A tyrosine, on a strand flanked by helices carrying both greasy and charged side chains, is the landmark of this site on ribosomal RNA small subunit methyltransferase G. The structures and binding effects described here are all computed, and none is measured.

Target sequence: MESAQNTLRELFIKYDIPCSAGQRGSLEKYMELVLKKNKHVNLTSIDEPYEFLVKHFLDSAVLLKTAEYENAGKILDLGTGGGFPGVPLAILSPEKNFTLIDSLSKRVRAVEEMTSQVRLSNVEVMHGRAEELAANADFRDRYDMCVSRAVSNFATLVEYCLPFVKKGGFFVAYKSGNFEEELSDAGSATDALKGEFYSARTFDIEGNSRTLIFIRKTEATPDRFPRKAGKALKNPIKDGKREVK

Starting minibinder, 65 residues: MLRVRIVIRRSRNGYILVIKSPDGFRQTFVIKEKDLDPDYIEEQILERVAEKLDRFLEAYEFYKR

This is the structural model for those sequences.
């Protein structure tokens, strides 16, 4: 059986993603911690090591192949779950600073413990809902980039994520499959939140595709967003439907 | 020599533009119909295609680094 660290080295070379031996060691340790913790906290459905390396580490890391990410120094990961994409990115980018947010306190405590055990100094893990944190001046309009791999309607993610992003910065959604109709339907949400669709970039990764959707923040988001009471999730802003409040 | 495939198709609110390199690097852009002057739609679509191609080539150059 090929070792996980050796497999990771071959994958990162194949996809031309810089990764030192020390970084591979940290990634392998993080995988071991997640799989151990996953027995008690639901962090991931993936328990096979090769699938983990591909669908969590390599998948997260494709963002390194973008100039927009290279230029970003302060990054928010919304709905981080088991720490993805945020933790792999933080390991691979020690010069950048990351805030990882999840609404489930058990996941936050697990990720905070695991990032401490890997000795990451560039990661802060926080519990909270997007609506509440985005109202806080310490977080609103403070990030060069907000990333999310959360499974949600794209208009919902736009409403949750853009308020955190500085003017000129980006929201980046990790999507797969049929993203184009969902993207088209999110035009009104993007406009209301003062973003513009920049591009979608699709990468082929070990027989799967990963799309990164970039929304550029053009102006400060109006204070009424994100809407309260889970409205972004329950009733996403859709093209041509109704006024948003 | 770099050869790219360009596909443009109609969407509900405008056009979807896909540009793909031979090695599988792919970008998708949107051209919103409401951002186009109705008197000059064809001309403006061509201008947007040229602009998006330039952006694709810059991103592709970075991707290949």
């Amino acid at each position: 059986m090929e070792s996980a660290q050796n497999t990771l080295r071959e994958l990162f070379i194949k996809y031309d993603i810089p990764c030192s031996a020390g970084q591979r060691g940290s990634l392998e340790k993080y995988m071991e911690l997640v799989l151990k913790k996953n027995k008690h906290v639901n962090l991931t459905s993936i328990d096979e090591p090769y699938e983990f390396l591909v669908k969590h580490f390599l998948d997260s890391a494709v963002l390194l192949k973008t100039a927009e990410y290279e230029n970003a120094g302060k990054i928010l990961d919304l709905g981080t779950g088991g720490g993805f994409p945020g933790v792999p990115l933080a390991i691979l980018s020690p010069e950048k600073n990351f805030t990882l947010i999840d609404s489930l306190s058990k996941r936050v405590r697990a990720v905070e413990e695991m990032t401490s055990q890997v000795r990451l100094s560039n990661v802060e893990v926080m519990h909270g809902r997007a609506e509440e944190l985005a109202a806080n001046a310490d977080f609103r309009d403070r990030y060069d980039m907000c990333v999310s791999r959360a499974v949600s309607n794209f208009a919902t993610l736009v409403e949750y994520c853009l308020p955190f992003v500085k003017k000129g910065g980006f929201f980046v959604a990790y999507k797969s499959g049929n993203f184009e109709e969902e993207l088209s339907d999110a035009g009104s949400a993007t406009d209301a939140l003062k973003g513009e669709f920049y591009s979608a970039r699709t990468f082929d990764i070990e027989g799967n595709s990963r799309t990164l959707i970039f929304i550029r923040k053009t102006e400060a988001t109006p204070d009424r967003f994100p809407r309260k009471a889970g409205k972004a999730l329950k009733n996403p802003i859709k093209d041509g439907k109704r006024e948003v409040k | 020599m770099l050869r790219v495939r360009i596909v443009i198709r109609r969407s509900r609110n405008g056009y979807i533009l896909v540009i793909k390199s031979p090695d599988g690097f792919r970008q998708t852009f949107v051209i919103k119909e409401k951002d186009l002057d109705p008197d000059y739609i064809e001309e403006q679509i061509l201008e947007r295609v040229a602009e998006k191609l330039d952006r694709f080539l810059e991103a592709y150059e970075f991707y290949k680094r």

The binder's third strand pairs with the target's Ala200 and Thr202, while its helix reaches that tyrosine, Tyr198, and the target's Lys65 to Glu70 stretch. Each variant mutates the incumbent, the best binder so far.

## Variant 1: the third strand

What follows from p.Gly24Ala + p.Phe25Val + p.Arg26Lys + p.Gln27Asn, all in the pairing strand?

Result: Predicted affinity is far lower. In the incumbent, Arg26 shares a backbone hydrogen bond with the target's Thr202, Gln27 lies against target Arg201, and the other two barely reach the target. The variant has no reliable modelled placement, so the cause cannot be traced.

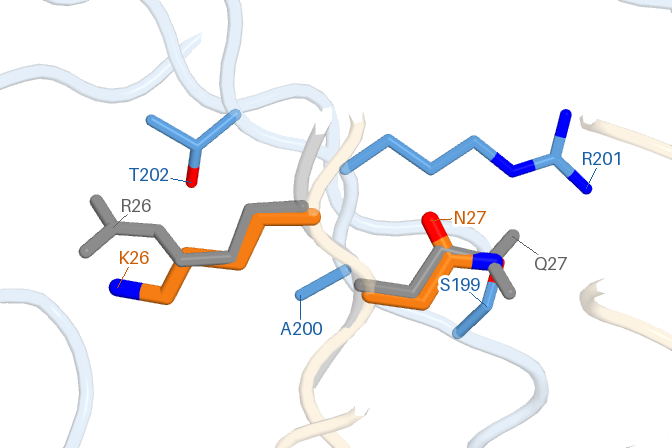
Mutations p.Arg26Lys + p.Gln27Asn near target Ser199 to Thr202, with old side chains gray, new ones orange and target residues blue. Throughout, dashed lines are the polar contacts of just the one model drawn; some don't hold up in repeat predictions, and the text doesn't count them.

## Variant 2: positions 16 and 62

How does the binder fare with p.Ile16Val + p.Phe62Arg, in its second strand and helix?

Result: It is much less likely to bind, by the model. Ile16 rested on target Glu180, and Phe62 covered target Lys65, Thr66, Ala67 and Glu70. Trading a flat ring for a flexible charge may spoil that fit, but the model cannot place this variant confidently.

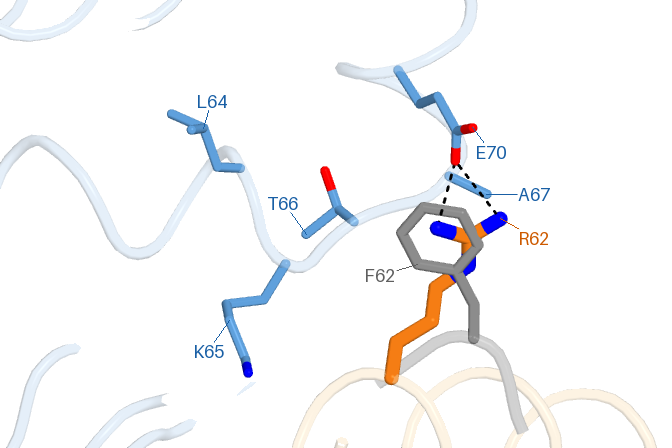
Mutation p.Phe62Arg beside target Leu64 to Ala67 and Glu70.

## Variant 3: positions 55 and 62

What about p.Arg55Lys + p.Phe62Arg, both in the helix?

Result: The pair is expected to reduce affinity sharply. Arg55 lay against target Tyr198 and hydrogen-bonded to its backbone; lysine keeps the charge with less reach. Again no dependable pose emerges. The shared Arg62 is a suspect, though untested alone.

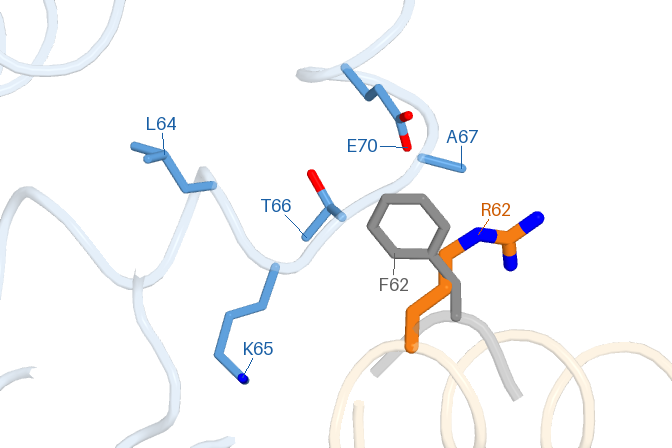
Mutation p.Phe62Arg with target Lys65, Thr66, Ala67 and Glu70.

## Variant 4: moving charges

What happens with p.Arg9His + p.Arg12Tyr + p.Val18Arg + p.Arg55Glu, spanning two strands, a loop and the helix?

Result: Predicted affinity is lower. The salt bridge to target Glu180 passes from Arg9 to the new Arg18. Tyr12 rests on target Arg242 instead of bridging to Asp185, and Glu55 leaves target Tyr198. New contacts, including binder Arg26 to target Asp204, apparently fail to repay the losses.

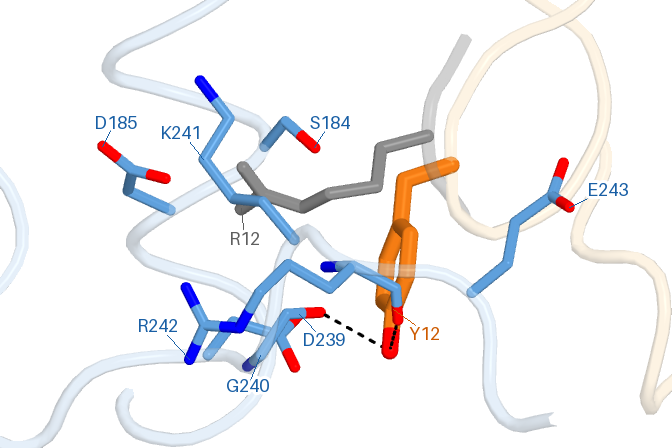
Mutation p.Arg12Tyr near target Ser184, Asp185 and Asp239 to Glu243.

## Variant 5: position 30

How does p.Val30Leu, in the third strand, affect binding?

Result: It is expected to enhance affinity, and is carried forward. Both side chains touch target Phe197, but the longer leucine probably fills this greasy spot better; later models also show it against target Leu183. The gain comes despite binder Asn13 losing its hydrogen bond to target Asp239.

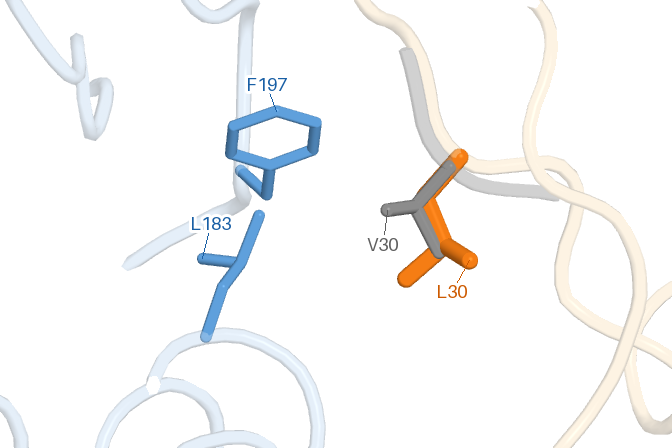
Mutation p.Val30Leu beside target Leu183 and Phe197.

## Variant 6: positions 27 and 32

What do p.Gln27Met + p.Lys32Arg do on the same strand?

Result: Predicted affinity is higher, and both join the incumbent. The partners are unchanged: position 27 lies on target Arg201, and 32 forms a salt bridge with target Asp191. Methionine may suit Arg201's hydrocarbon stem, and arginine may grip the carboxylate better, but their contributions cannot be separated.

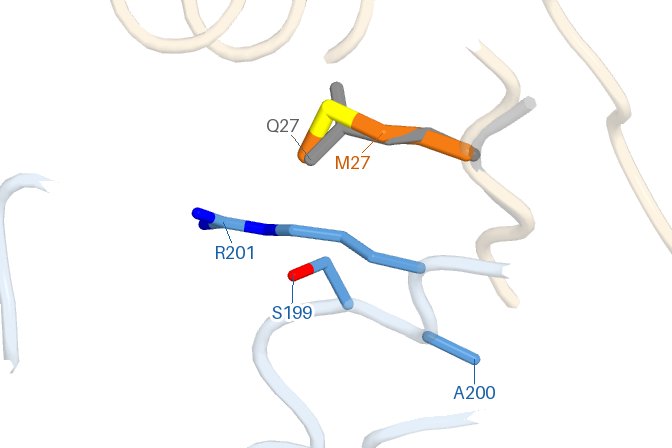
Mutation p.Gln27Met beside target Ser199, Ala200 and Arg201.

## Variant 7: the C-terminus

What is the effect of p.Arg65Ile at the binder's tail?

Result: The variant is less likely to bind, by the model. Arg65 formed a salt bridge with target Glu70, whereas uncharged isoleucine only grazes target Asp16 and Lys65. As the sole mutation, it suggests that this charge pair matters.

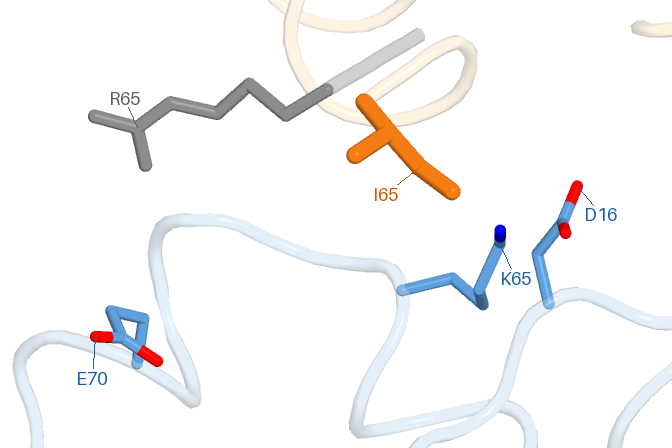
Mutation p.Arg65Ile near target Asp16, Lys65 and Glu70.

## Variant 8: positions 32 and 62

Where does p.Arg32Lys + p.Phe62Met leave the design?

Result: Predicted affinity is much lower. Lys32 hardly reaches target Asp191, Met62 misses target Ala67, and binder Tyr63 stops packing against target Lys65, although binder Phe25 gains target Phe203. Lys32 made its salt bridge in the starting design, so losing the ring may be the larger problem.

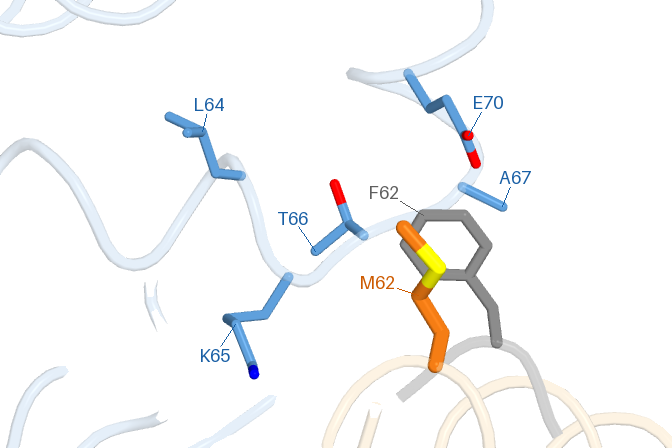
Mutation p.Phe62Met beside target Leu64 to Ala67 and Glu70.

## Variant 9: the helix end

How do the neighbouring mutations p.Phe62Thr + p.Tyr63Trp fare?

Result: They are expected to reduce affinity. Small Thr62 retains only target Thr66. Trp63 keeps tyrosine's backbone hydrogen bond and packing with target Lys65 and, like binder Phe25, touches target Phe203. Those contacts may cushion the loss at 62.

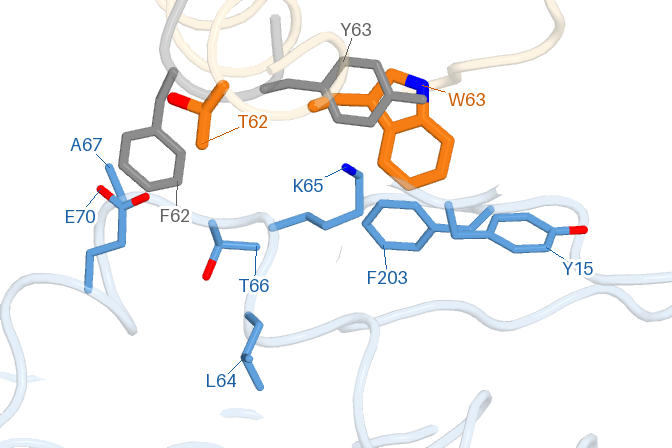
Mutations p.Phe62Thr + p.Tyr63Trp amid target Tyr15, Leu64 to Ala67, Glu70 and Phe203.

## Variant 10: strand, helix and tail

What comes of p.Met27Gln + p.Phe62Arg + p.Tyr63Phe + p.Arg65Glu?

Result: By the model, binding is far less likely. Gln27 still meets target Arg201, and Phe63 still holds target Lys65. Arg62 takes over the salt bridge to target Glu70, which Glu65 cannot make, but gives up the ring's broad packing. A charge pair seems a poor substitute, though several changes may contribute.

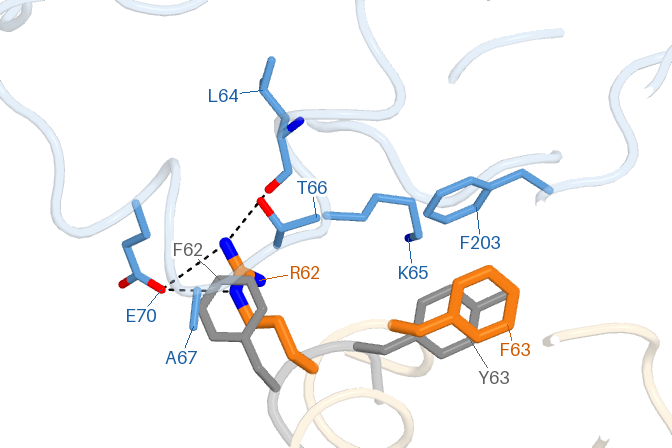
Mutations p.Phe62Arg + p.Tyr63Phe near target Leu64 to Ala67, Glu70 and Phe203.

## Variant 11: positions 30 and 62

What does p.Leu30Thr + p.Phe62Leu do to strand and helix?

Result: Predicted affinity is far lower. The shorter, polar Thr30 keeps target Phe197 but loses Leu183. Leu62 touches the same residues as phenylalanine, yet binder Tyr63 no longer packs on target Lys65, while binder Phe25 picks up target Phe203. Either mutation could be responsible; having the same neighbours need not mean fitting as well.

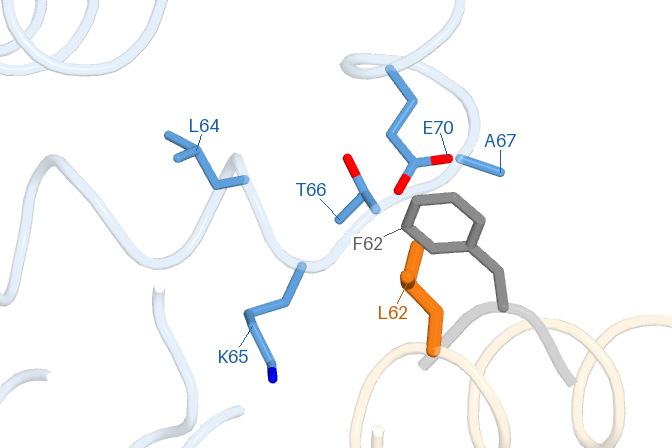
Mutation p.Phe62Leu beside target Leu64 to Ala67 and Glu70.

## Variant 12: positions 25, 26, 40 and 58

What follows from p.Phe25Tyr + p.Arg26Val in the third strand, together with p.Tyr40Lys + p.Glu58Asp in a loop and the helix?

Result: The set is expected to enhance affinity, and all four are kept. Tyr25 settles against target Phe203, where Phe25 had no steady contact. Val26 gives up packing on target Thr202 but preserves the backbone bond, and its branched shape suits a strand. Positions 40 and 58 make no lasting target contact before or after. No single mutation can take the credit.

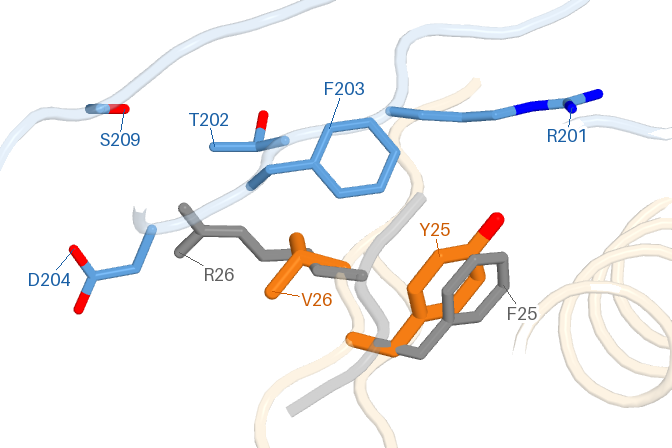
Mutations p.Phe25Tyr + p.Arg26Val near target Arg201 to Asp204 and Ser209.

## Variant 13: positions 30 and 63

How does the incumbent respond to p.Leu30Met + p.Tyr63Phe?

Result: Predicted affinity is about the same, so the incumbent stays. Met30 adds target Ser184 to leucine's partners, and Phe63 reproduces tyrosine's contacts with target Lys65 and Phe203. The hydroxyl appears dispensable, unless the two effects cancel.

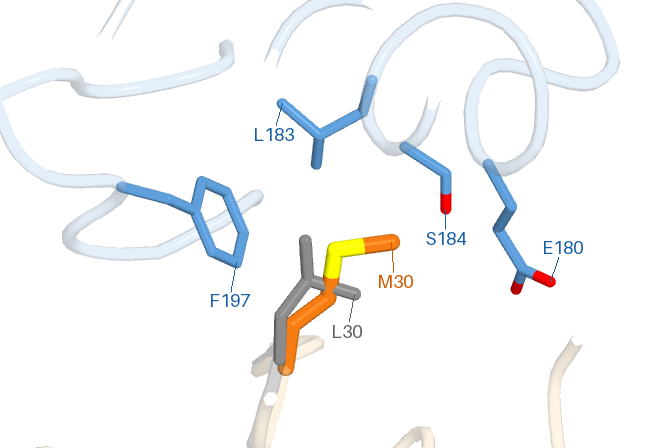
Mutation p.Leu30Met among target Glu180, Leu183, Ser184 and Phe197.

## Variant 14: position 26

What does p.Val26Ile change in the pairing strand?

Result: Expected affinity is essentially unchanged, and valine remains. Both residues bond to target Thr202 through the backbone, so the extra carbon seems to add nothing.

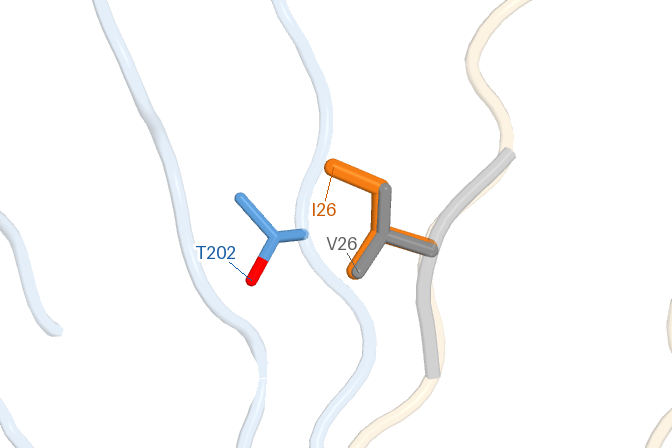
Mutation p.Val26Ile beside target Thr202.

## Variant 15: position 59

How does p.Ala59Tyr, in the helix, affect the complex?

Result: It is expected to reduce affinity greatly. Alanine merely brushed target Arg201, while tyrosine packs against and hydrogen-bonds to target Glu68 and Tyr198. These added contacts do not explain the drop; the bulky ring may disturb how the helix sits.

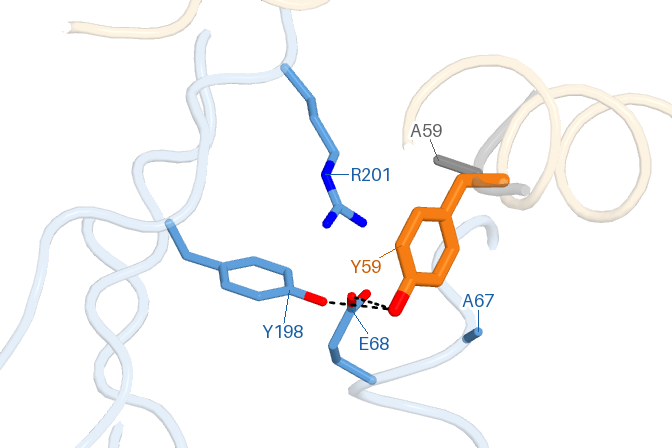
Mutation p.Ala59Tyr among target Ala67, Glu68, Tyr198 and Arg201.

## What the target wants

The best design is variant 12, which also carries the mutations of variants 5 and 6. Its modelled interface is confident, and its predicted affinity is far higher than the starting design's.

Final sequence: MLRVRIVIRRSRNGYILVIKSPDGYVMTFLIREKDLDPDKIEEQILERVAEKLDRFLDAYEFYKR

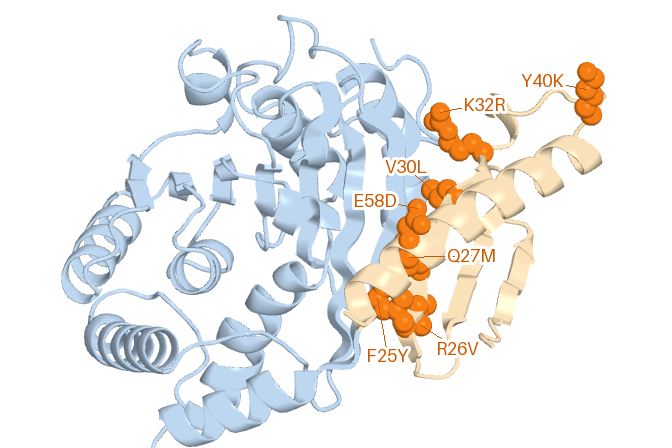
The final complex, with the target pale blue, the binder pale orange and side chains that differ from the start as orange spheres.

The predictions favor a binder strand whose positions 26 and 28 pair with target Thr202 and Ala200, with valine or isoleucine at 26. Along it, they favor leucine or methionine at 30 for target Leu183 and Phe197. Tyr25 on target Phe203 and Met27 on target Arg201 also feature, though each was favored only in combination.

On the binder's helix, they favor Arg55 at target Tyr198, Phe62 across target Lys65 to Glu70, and an aromatic residue at 63. Around the rim, positive binder residues meet target acids: Arg9 with Glu180, Arg12 with Asp185, Arg32 and Lys34 with Asp191, and Arg65 with Glu70.

The predictions argue against a bulky ring at binder position 59 and against removing the positive charge at 65. Replacing Phe62 also looks unwise: every variant that did so has lower predicted affinity, although each carried other mutations.